# A nanobody against an acylphosphatase

How does a protein grip a tryptophan surrounded by positive charges and polar amides? The indole ring offers a greasy face and a hydrogen-bond donor, while lysine and arginine can pair with acids or rest against hydrocarbon. This was the problem posed by a site on an acylphosphatase from Oscillospiraceae.

Target sequence: MPAASFLKDVYKIMRYRVKVTGMVQGVGFRYYVSQSAANLGLTGWVKNQWDASVSLEVQGSACKLEQFLKEVQYGNAFAQVDALDCKKIAEQPGESRFEIIR

Starting nanobody: QVQLVESGGGLVQAGDSLRLSCAASGRTFIIDEMGWFRQAPGKERERVASIEVRSGKTDYADSVKGRFTISRDNAKRTLYLQMNTLKPEDTAVYYCAAMDGGGTRYWGQGTQVTVSS

Predicted complex (target, then binder):
Amino acid sequence: MPAASFLKDVYKIMRYRVKVTGMVQGVGFRYYVSQSAANLGLTGWVKNQWDASVSLEVQGSACKLEQFLKEVQYGNAFAQVDALDCKKIAEQPGESRFEIIR
Amino acid sequence: QVQLVESGGGLVQAGDSLRLSCAASGRTFIIDEMGWFRQAPGKERERVASIEVRSGKTDYADSVKGRFTISRDNAKRTLYLQMNTLKPEDTAVYYCAAMDGGGTRYWGQGTQVTVSS
Repeated sequence: MPAASFLKDVYKIMRYRVKVTGMVQGVGFRYYVSQSAANLGLTGWVKNQWDASVSLEVQGSACKLEQFLKEVQYGNAFAQVDALDCKKIAEQPGESRFEIIR
Repeated sequence: QVQLVESGGGLVQAGDSLRLSCAASGRTFIIDEMGWFRQAPGKERERVASIEVRSGKTDYADSVKGRFTISRDNAKRTLYLQMNTLKPEDTAVYYCAAMDGGGTRYWGQGTQVTVSS
């Protein structure tokens, strides 16, 4: 079934690890990221790092992930995103929400 | 707001052990993560170990894995670093650090650890 194989690729669940650098801590950025992920039906987490970056993992359909990464790059009104470093990683079964790690 | 005070540093010989303590005091927002950092002369400050306060998840610099252990006593508001099999390369000022939910960092004044060969 060629159409079913093509649709399978469109619906494929993927997971990324992303490191976000810039002026991204103390500016509401983790909340912005979490709301963006929730609105797109994605699961994962976001955390401040000691080197002033924000790290996250995000999982869902490829098309929603692409939109999410664009929203992360754009940032909120107070953040300045300088770079994203994305790596594809293994999916995590059973994940049901997107969390801010504290 | 948060005050961090390190203790337990000193002069030891290679192969010895030391245990550093960090007492946390003062009024603050909820602390998300605590850690130990070190800075040797002429080098940048580097993370040695960290611990997430809620989950207890730990992380270590490669240079100290298997030799150093970070731990925390919630009731005493005290962070520890057990340093085993010390090497001259571990010589540095060691800093206790905490990060709150807004990303604000709090640092202690540091304690000197010197490891002679």

All structures and changes in binding came from computational prediction, with no laboratory measurement. Residues are numbered sequentially along each chain, not by an antibody scheme. Replacements were always in the binder, and each candidate was built on and compared with the reference, the best design up to that point.

At the start, binder Glu33, Phe37, Ala97, Met99 and Arg105 surrounded the target's Trp50. Binder Asp32 paired with target Arg30, and binder Glu33 and Glu52 with target Lys47.

## Around the target's Trp50

The first candidate was Gly35Asp/Arg54Tyr. In CDR1, Gly35 grazed target Trp50, while Arg54 in CDR2 brushed target Glu99 and Ile100. The pair was predicted to be damaging. No reliable pose emerged, possibly because a carboxylate fitted poorly beside the indole, although either replacement could have been responsible.

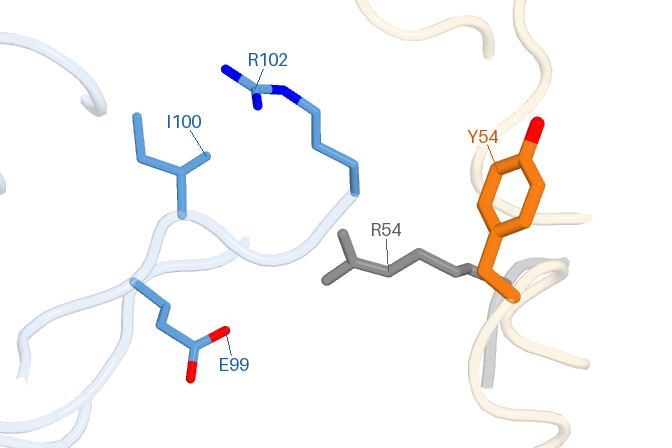
Arg54Tyr overlaid on the reference pose near target Glu99, Ile100 and Arg102, with the old side chain gray, the new one orange and target residues blue. Each close-up shows one of several predicted models, with close polar atoms joined by dashes; the text counts only contacts that most of the models share.

Gly35Pro/Ala97Pro changed that glycine together with the CDR3 alanine resting against target Trp50. This candidate underperformed in silico and could not be placed with confidence. Proline removes a backbone NH and restricts the chain, which may have distorted the strands supporting the loops.

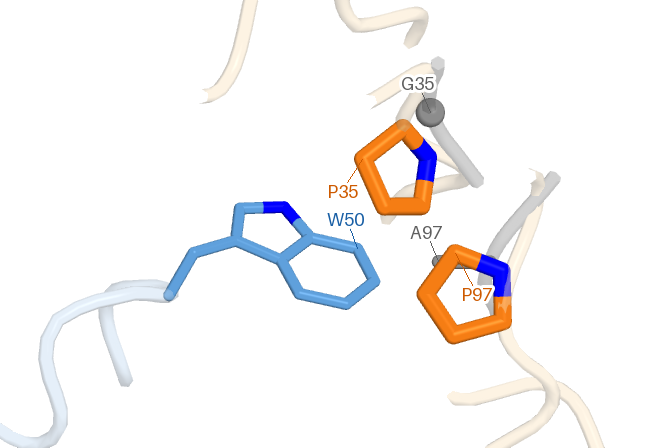
Gly35Pro/Ala97Pro overlaid on the reference pose beside target Trp50.

Next came Glu33Tyr/Met99Asp. In CDR1, Glu33 paired with target Lys47 and both hydrogen-bonded and packed with Trp50; in CDR3, Met99 lay against target Asn48 and Trp50. The modelled interface deteriorated, leaving the pose uncertain. A bulky ring at 33 or lost hydrophobic cover at 99 could explain it.

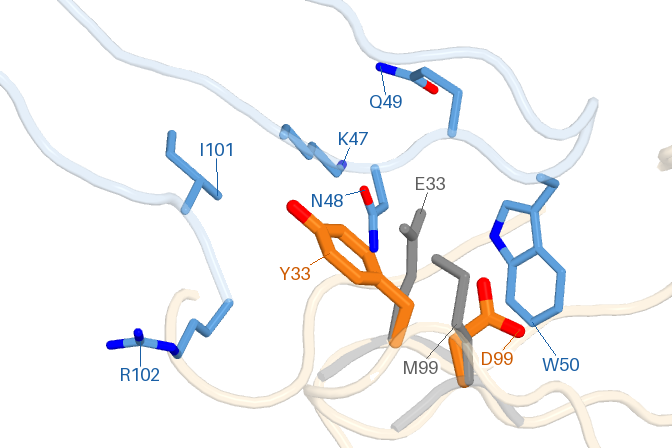
Glu33Tyr/Met99Asp overlaid on the reference pose around target Lys47, Asn48 and Trp50.

## Arg30 and the target's C-terminal tail

Asp32Gln/Ala98Val altered the CDR1 acid that bridged to target Arg30 and touched Arg102, plus a CDR3 alanine at the edge of Trp50. It was a poorer predicted binder, with no dependable pose. Neutral glutamine cannot form a salt bridge, though valine's bulk might also have mattered.

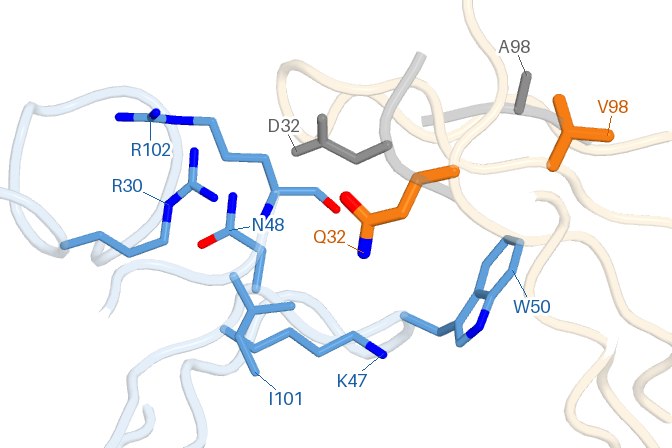
Asp32Gln/Ala98Val with target Arg30, Trp50 and Arg102.

Gly101Asp/Arg105Ile lay within CDR3. The backbone of Gly101 hydrogen-bonded to target Arg30. Arg105 packed against target Trp50 and hydrogen-bonded to Gln25 and the backbone of Gln49 and Trp50. The pair was predicted to be advantageous and became the reference.

Asp101 kept the backbone bond and added a salt bridge to target Arg102, while Ile105 retained only the packing on Trp50. Binder Arg54 now touched target Arg102, and binder Met99 reached Gln49. Exchanging positive charge for negative plausibly suited this basic site, but neither replacement was tested alone.

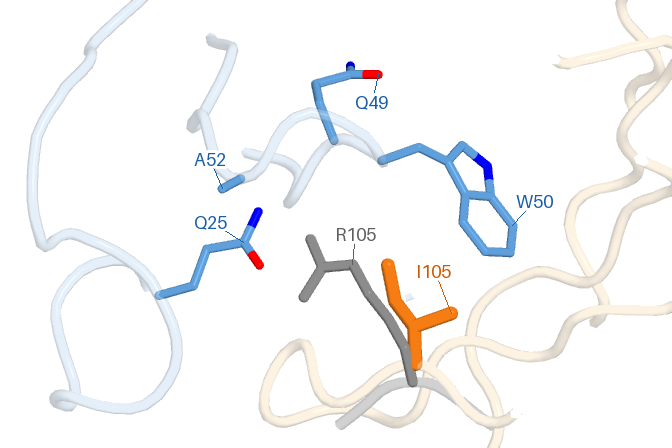
Arg105Ile near target Gln25, Gln49 and Trp50.

In CDR2, Glu52Phe/Arg54Tyr replaced the glutamate paired with target Lys47 and the arginine lying against target Arg102. It outperformed the reference in silico and took its place.

Phe52 packed against target Lys47, Ile101 and Arg102, and Tyr54 against Arg102. Binder Ser55 gained a backbone-to-backbone hydrogen bond with that arginine, and binder Asp32 a salt bridge. Both Glu52's and Glu33's bridges to Lys47 disappeared. Aromatic faces suit long cationic side chains, which probably compensated. Since Tyr54 was acceptable here, suspicion for the first candidate shifted toward Asp35, although the background had changed.

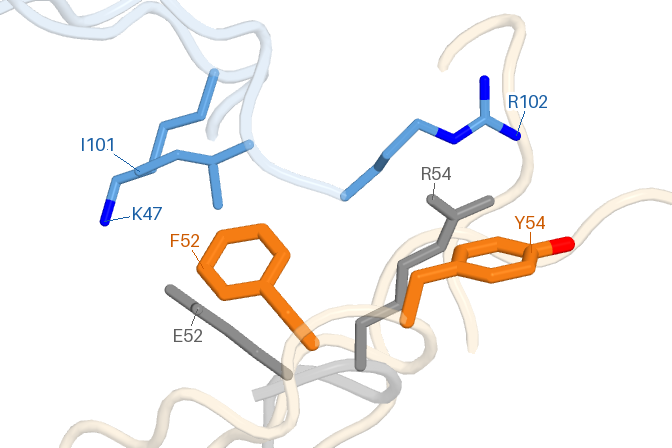
Glu52Phe/Arg54Tyr with target Lys47, Ile101 and Arg102.

Ser50Thr/Ser55Phe changed two CDR2 serines, the first skimming target Trp50 and the second making that backbone bond with Arg102. The modelled interface deteriorated sharply, and no credible pose remained. Even a backbone bond needs room for the attached side chain, so phenylalanine may have obstructed it, or threonine may have crowded the indole.

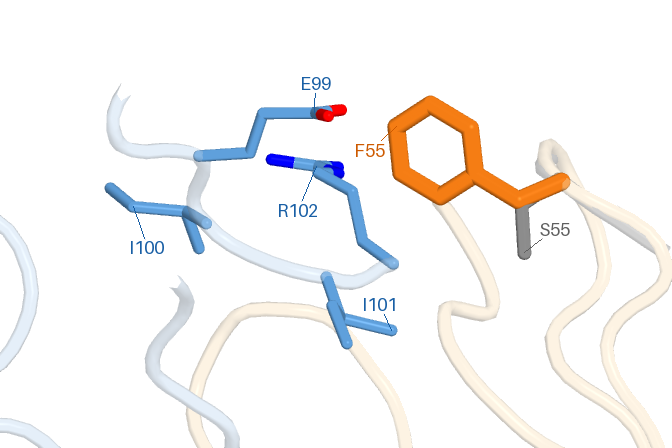
Ser55Phe overlaid on the reference pose beside target Glu99 through Arg102.

## CDR1 and CDR3 along the loops

Ile30Leu/Ala97Val involved a CDR1 residue only just reaching target Arg102 and the alanine against Trp50. It was predicted to be tolerated, performing about equally, and was not kept. Leu30 made no consistent contact, while Val97 still packed on Trp50. Binder Ser50 and Lys57 gained contacts with target Trp50 and Ile101, respectively, without evident benefit.

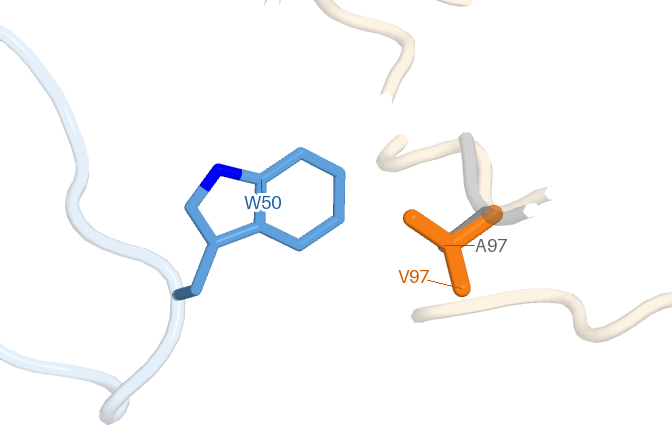
Ala97Val beside target Trp50.

Asp101Asn/Gly103Leu followed in CDR3. By then Asp101's steady contact was its backbone bond to target Arg30, and Gly103 lay lightly against target Gln25 and Asn48. This was a much poorer predicted binder, without a trustworthy pose. Glycine had also made the bond at 101, so leucine's bulk was a plausible cause, though lost charge could have contributed.

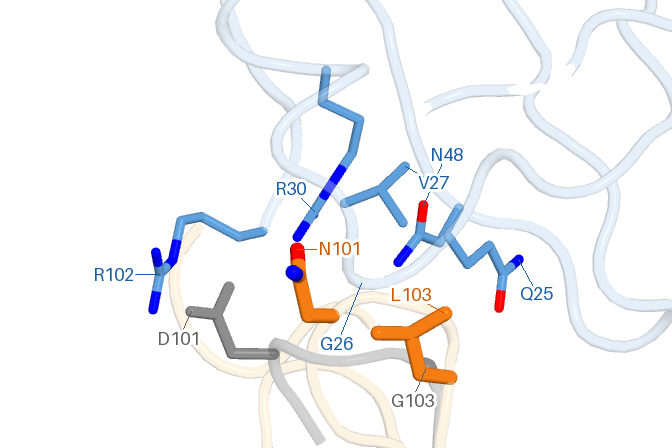
Asp101Asn/Gly103Leu overlaid on the reference pose near target Gln25, Arg30 and Asn48.

Glu33Tyr/Met34Val changed the glutamate still hydrogen-bonded and packed to target Trp50, and its neighbour, which scarcely reached that ring. The candidate underperformed badly in silico, with no settled pose. Tyr33 had now accompanied two losses, suggesting that it was too large, though it was never tried alone.

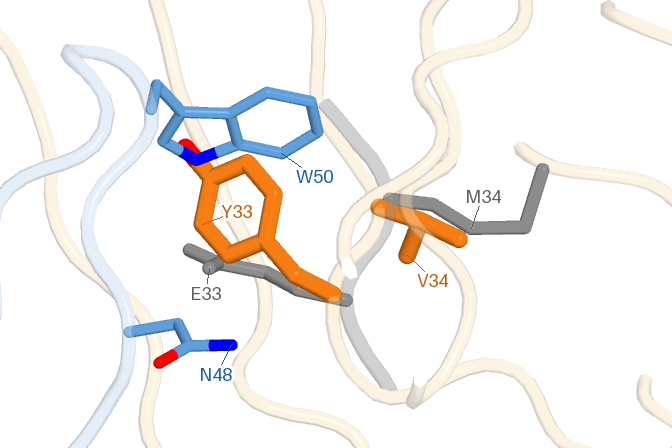
Glu33Tyr/Met34Val overlaid on the reference pose near target Asn48 and Trp50.

Glu33Gln/Gly102Gln changed the same glutamate and a CDR3 glycine bordering target Gln25 and Gly26. The modelled interface improved, making this the new reference.

Gln33 preserved the interactions with Trp50 and added a hydrogen bond to the target's Asn48 backbone, while Gln102 packed against target Gly26. Binder Ser50 and Lys57 picked up target Trp50 and Ile101, respectively; binder Asp32 lost its packing on Arg102, and Met99 lost Asn48 and Gln49. With the Lys47 bridge already gone, an amide able to both donate and accept hydrogen bonds probably suited position 33, although Gln102 may share the credit.

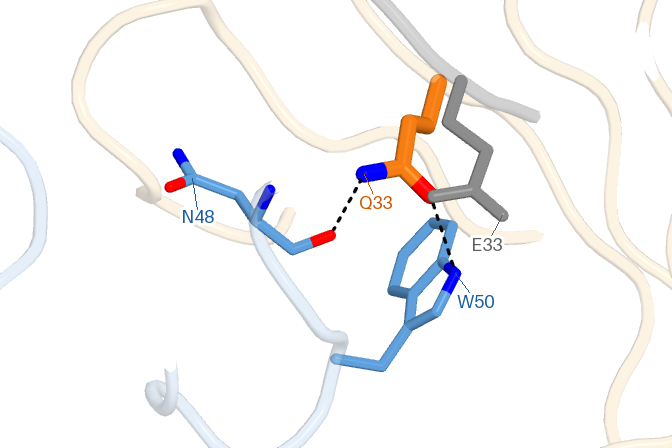
Glu33Gln with target Asn48 and Trp50.

Gln33Asn/Val53Tyr shortened the amide bonded to target Asn48 and Trp50 and enlarged a CDR2 valine on the fringe of Arg102. It was predicted to be severely damaging and yielded no convincing pose. Asparagine may have fallen short of its partners, or tyrosine may have disturbed CDR2.

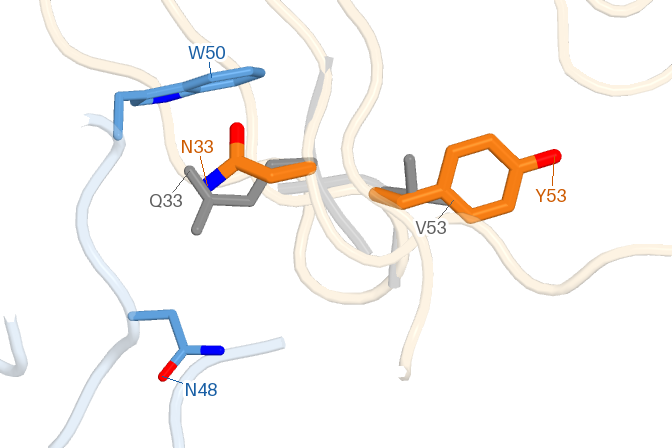
Gln33Asn/Val53Tyr overlaid on the reference pose near target Asn48 and Trp50.

## CDR2 and the rim of the site

Tyr54Arg/Gln102Arg replaced the tyrosine against target Arg102 and the glutamine against target Gly26. The result was a far poorer predicted binder. Arg54 still packed on the target arginine but brought like charges together, and the binder's own Arg102 only skirted target Gln25 and Gly26. Repulsion and lost packing probably both contributed.

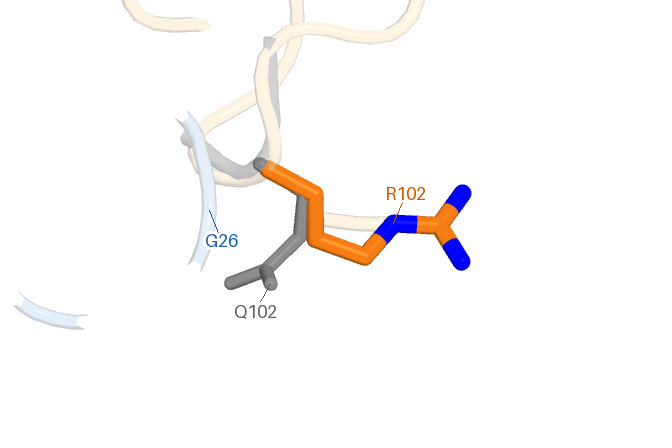
The binder's Gln102Arg near target Gly26.

Ser50Arg/Tyr54Gln changed CDR2 residues resting on target Trp50 and Arg102, respectively. It underperformed heavily in silico, and its placement was unreliable. Arginine might have crowded the indole and brought charge toward target Lys47, while glutamine gave up the aromatic face.

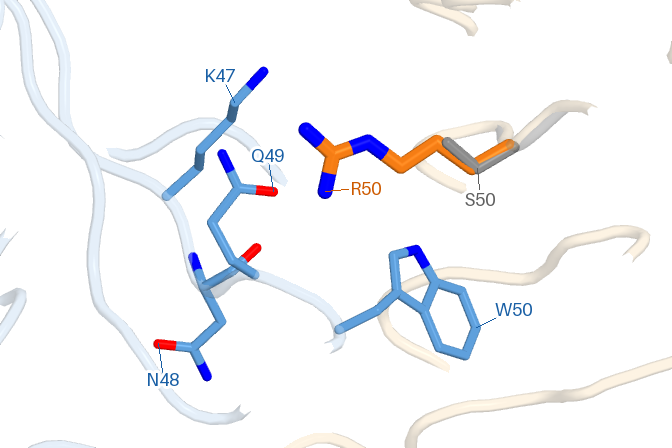
Ser50Arg overlaid on the reference pose beside target Lys47 through Trp50.

Asp32Glu/Gly35Thr lengthened the acid paired with target Arg30 and added a side chain to the glycine beside Trp50. The modelled interface deteriorated greatly, with no confident arrangement. Charge was conserved, pointing to geometry at either position. Every candidate replacing Gly35 had fared poorly, hinting at little room there.

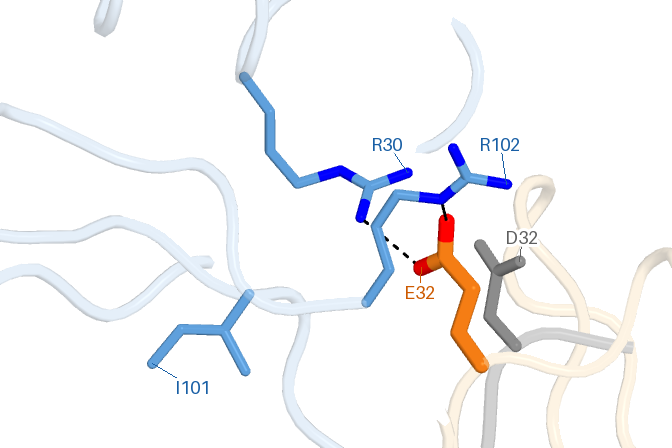
Asp32Glu near target Arg30, Ile101 and Arg102.

Ser55Thr/Ile105Leu altered the serine that now bonded to the target's Arg102 backbone through both its main chain and hydroxyl, and the isoleucine against Trp50. It was predicted to be damaging. Leu105 still packed on Trp50, and binder Asp32 regained packing on Arg102, but Thr55 kept only the main-chain bond. Its extra methyl may have misdirected the hydroxyl.

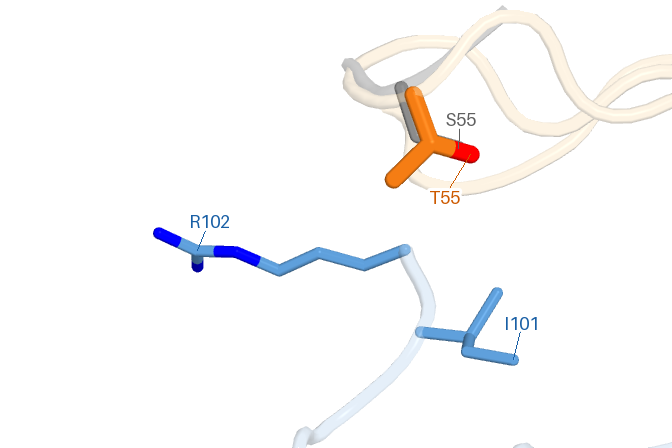
Ser55Thr beside target Ile101 and Arg102.

Phe52Glu/Gln102Gly restored starting residues where phenylalanine spanned target Lys47, Ile101 and Arg102 and glutamine touched target Gly26. This candidate underperformed by a wide margin in silico. Glu52 recovered the Lys47 salt bridge, Gly102 made a backbone bond with Gly26, and binder Asp32 packed on Arg102. However, position 52 lost Arg102, binder Ser55 lost its bonds to it, and binder Lys57 left Ile101. Holding the target's tail apparently mattered more than the recovered bridge.

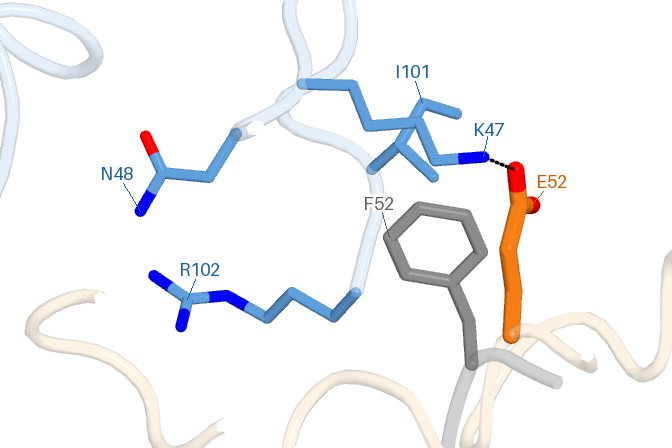
Phe52Glu among target Lys47, Asn48, Ile101 and Arg102.

## What the site asked of a binder

The best design carried Glu33Gln/Glu52Phe/Arg54Tyr/Gly101Asp/Gly102Gln/Arg105Ile. It was a far better predicted binder than the start, with a confidently modelled interface.

Final nanobody: QVQLVESGGGLVQAGDSLRLSCAASGRTFIIDQMGWFRQAPGKERERVASIFVYSGKTDYADSVKGRFTISRDNAKRTLYLQMNTLKPEDTAVYYCAAMDDQGTIYWGQGTQVTVSS

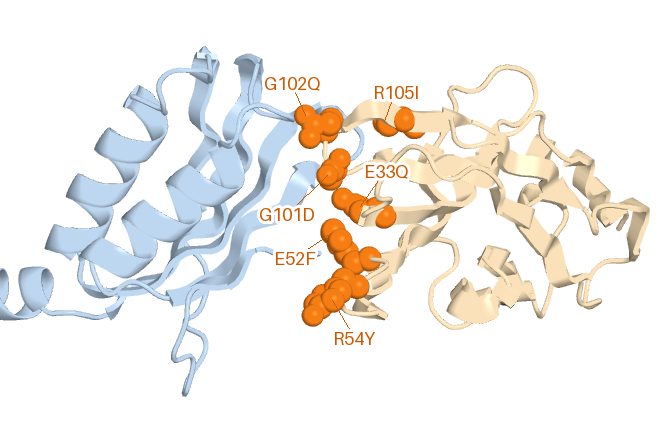
The final complex, with the target pale blue, the binder pale orange and side chains differing from the start as orange spheres.

The predictions favored enclosing target Trp50 with hydrophobic binder residues at 37, 97, 99 and 105 and a small serine at 50, while Gln33 hydrogen-bonded to that tryptophan and the Asn48 backbone. At the target's tail, they favored binder aromatics at 52 and 54, Ser55 bonding to the Arg102 backbone, and Lys57 against Ile101. Binder Asp32 and the backbone of Asp101 held target Arg30, and binder Gln102 covered Gly26.

Because replacements came in pairs, individual preferences remained inferences. The predictions nevertheless argued against added bulk at binder positions 35, 50, 55 and 103, changing the reach of 32 or 33, placing positive charge near target Arg102, and trading aromatic packing for a salt bridge to Lys47.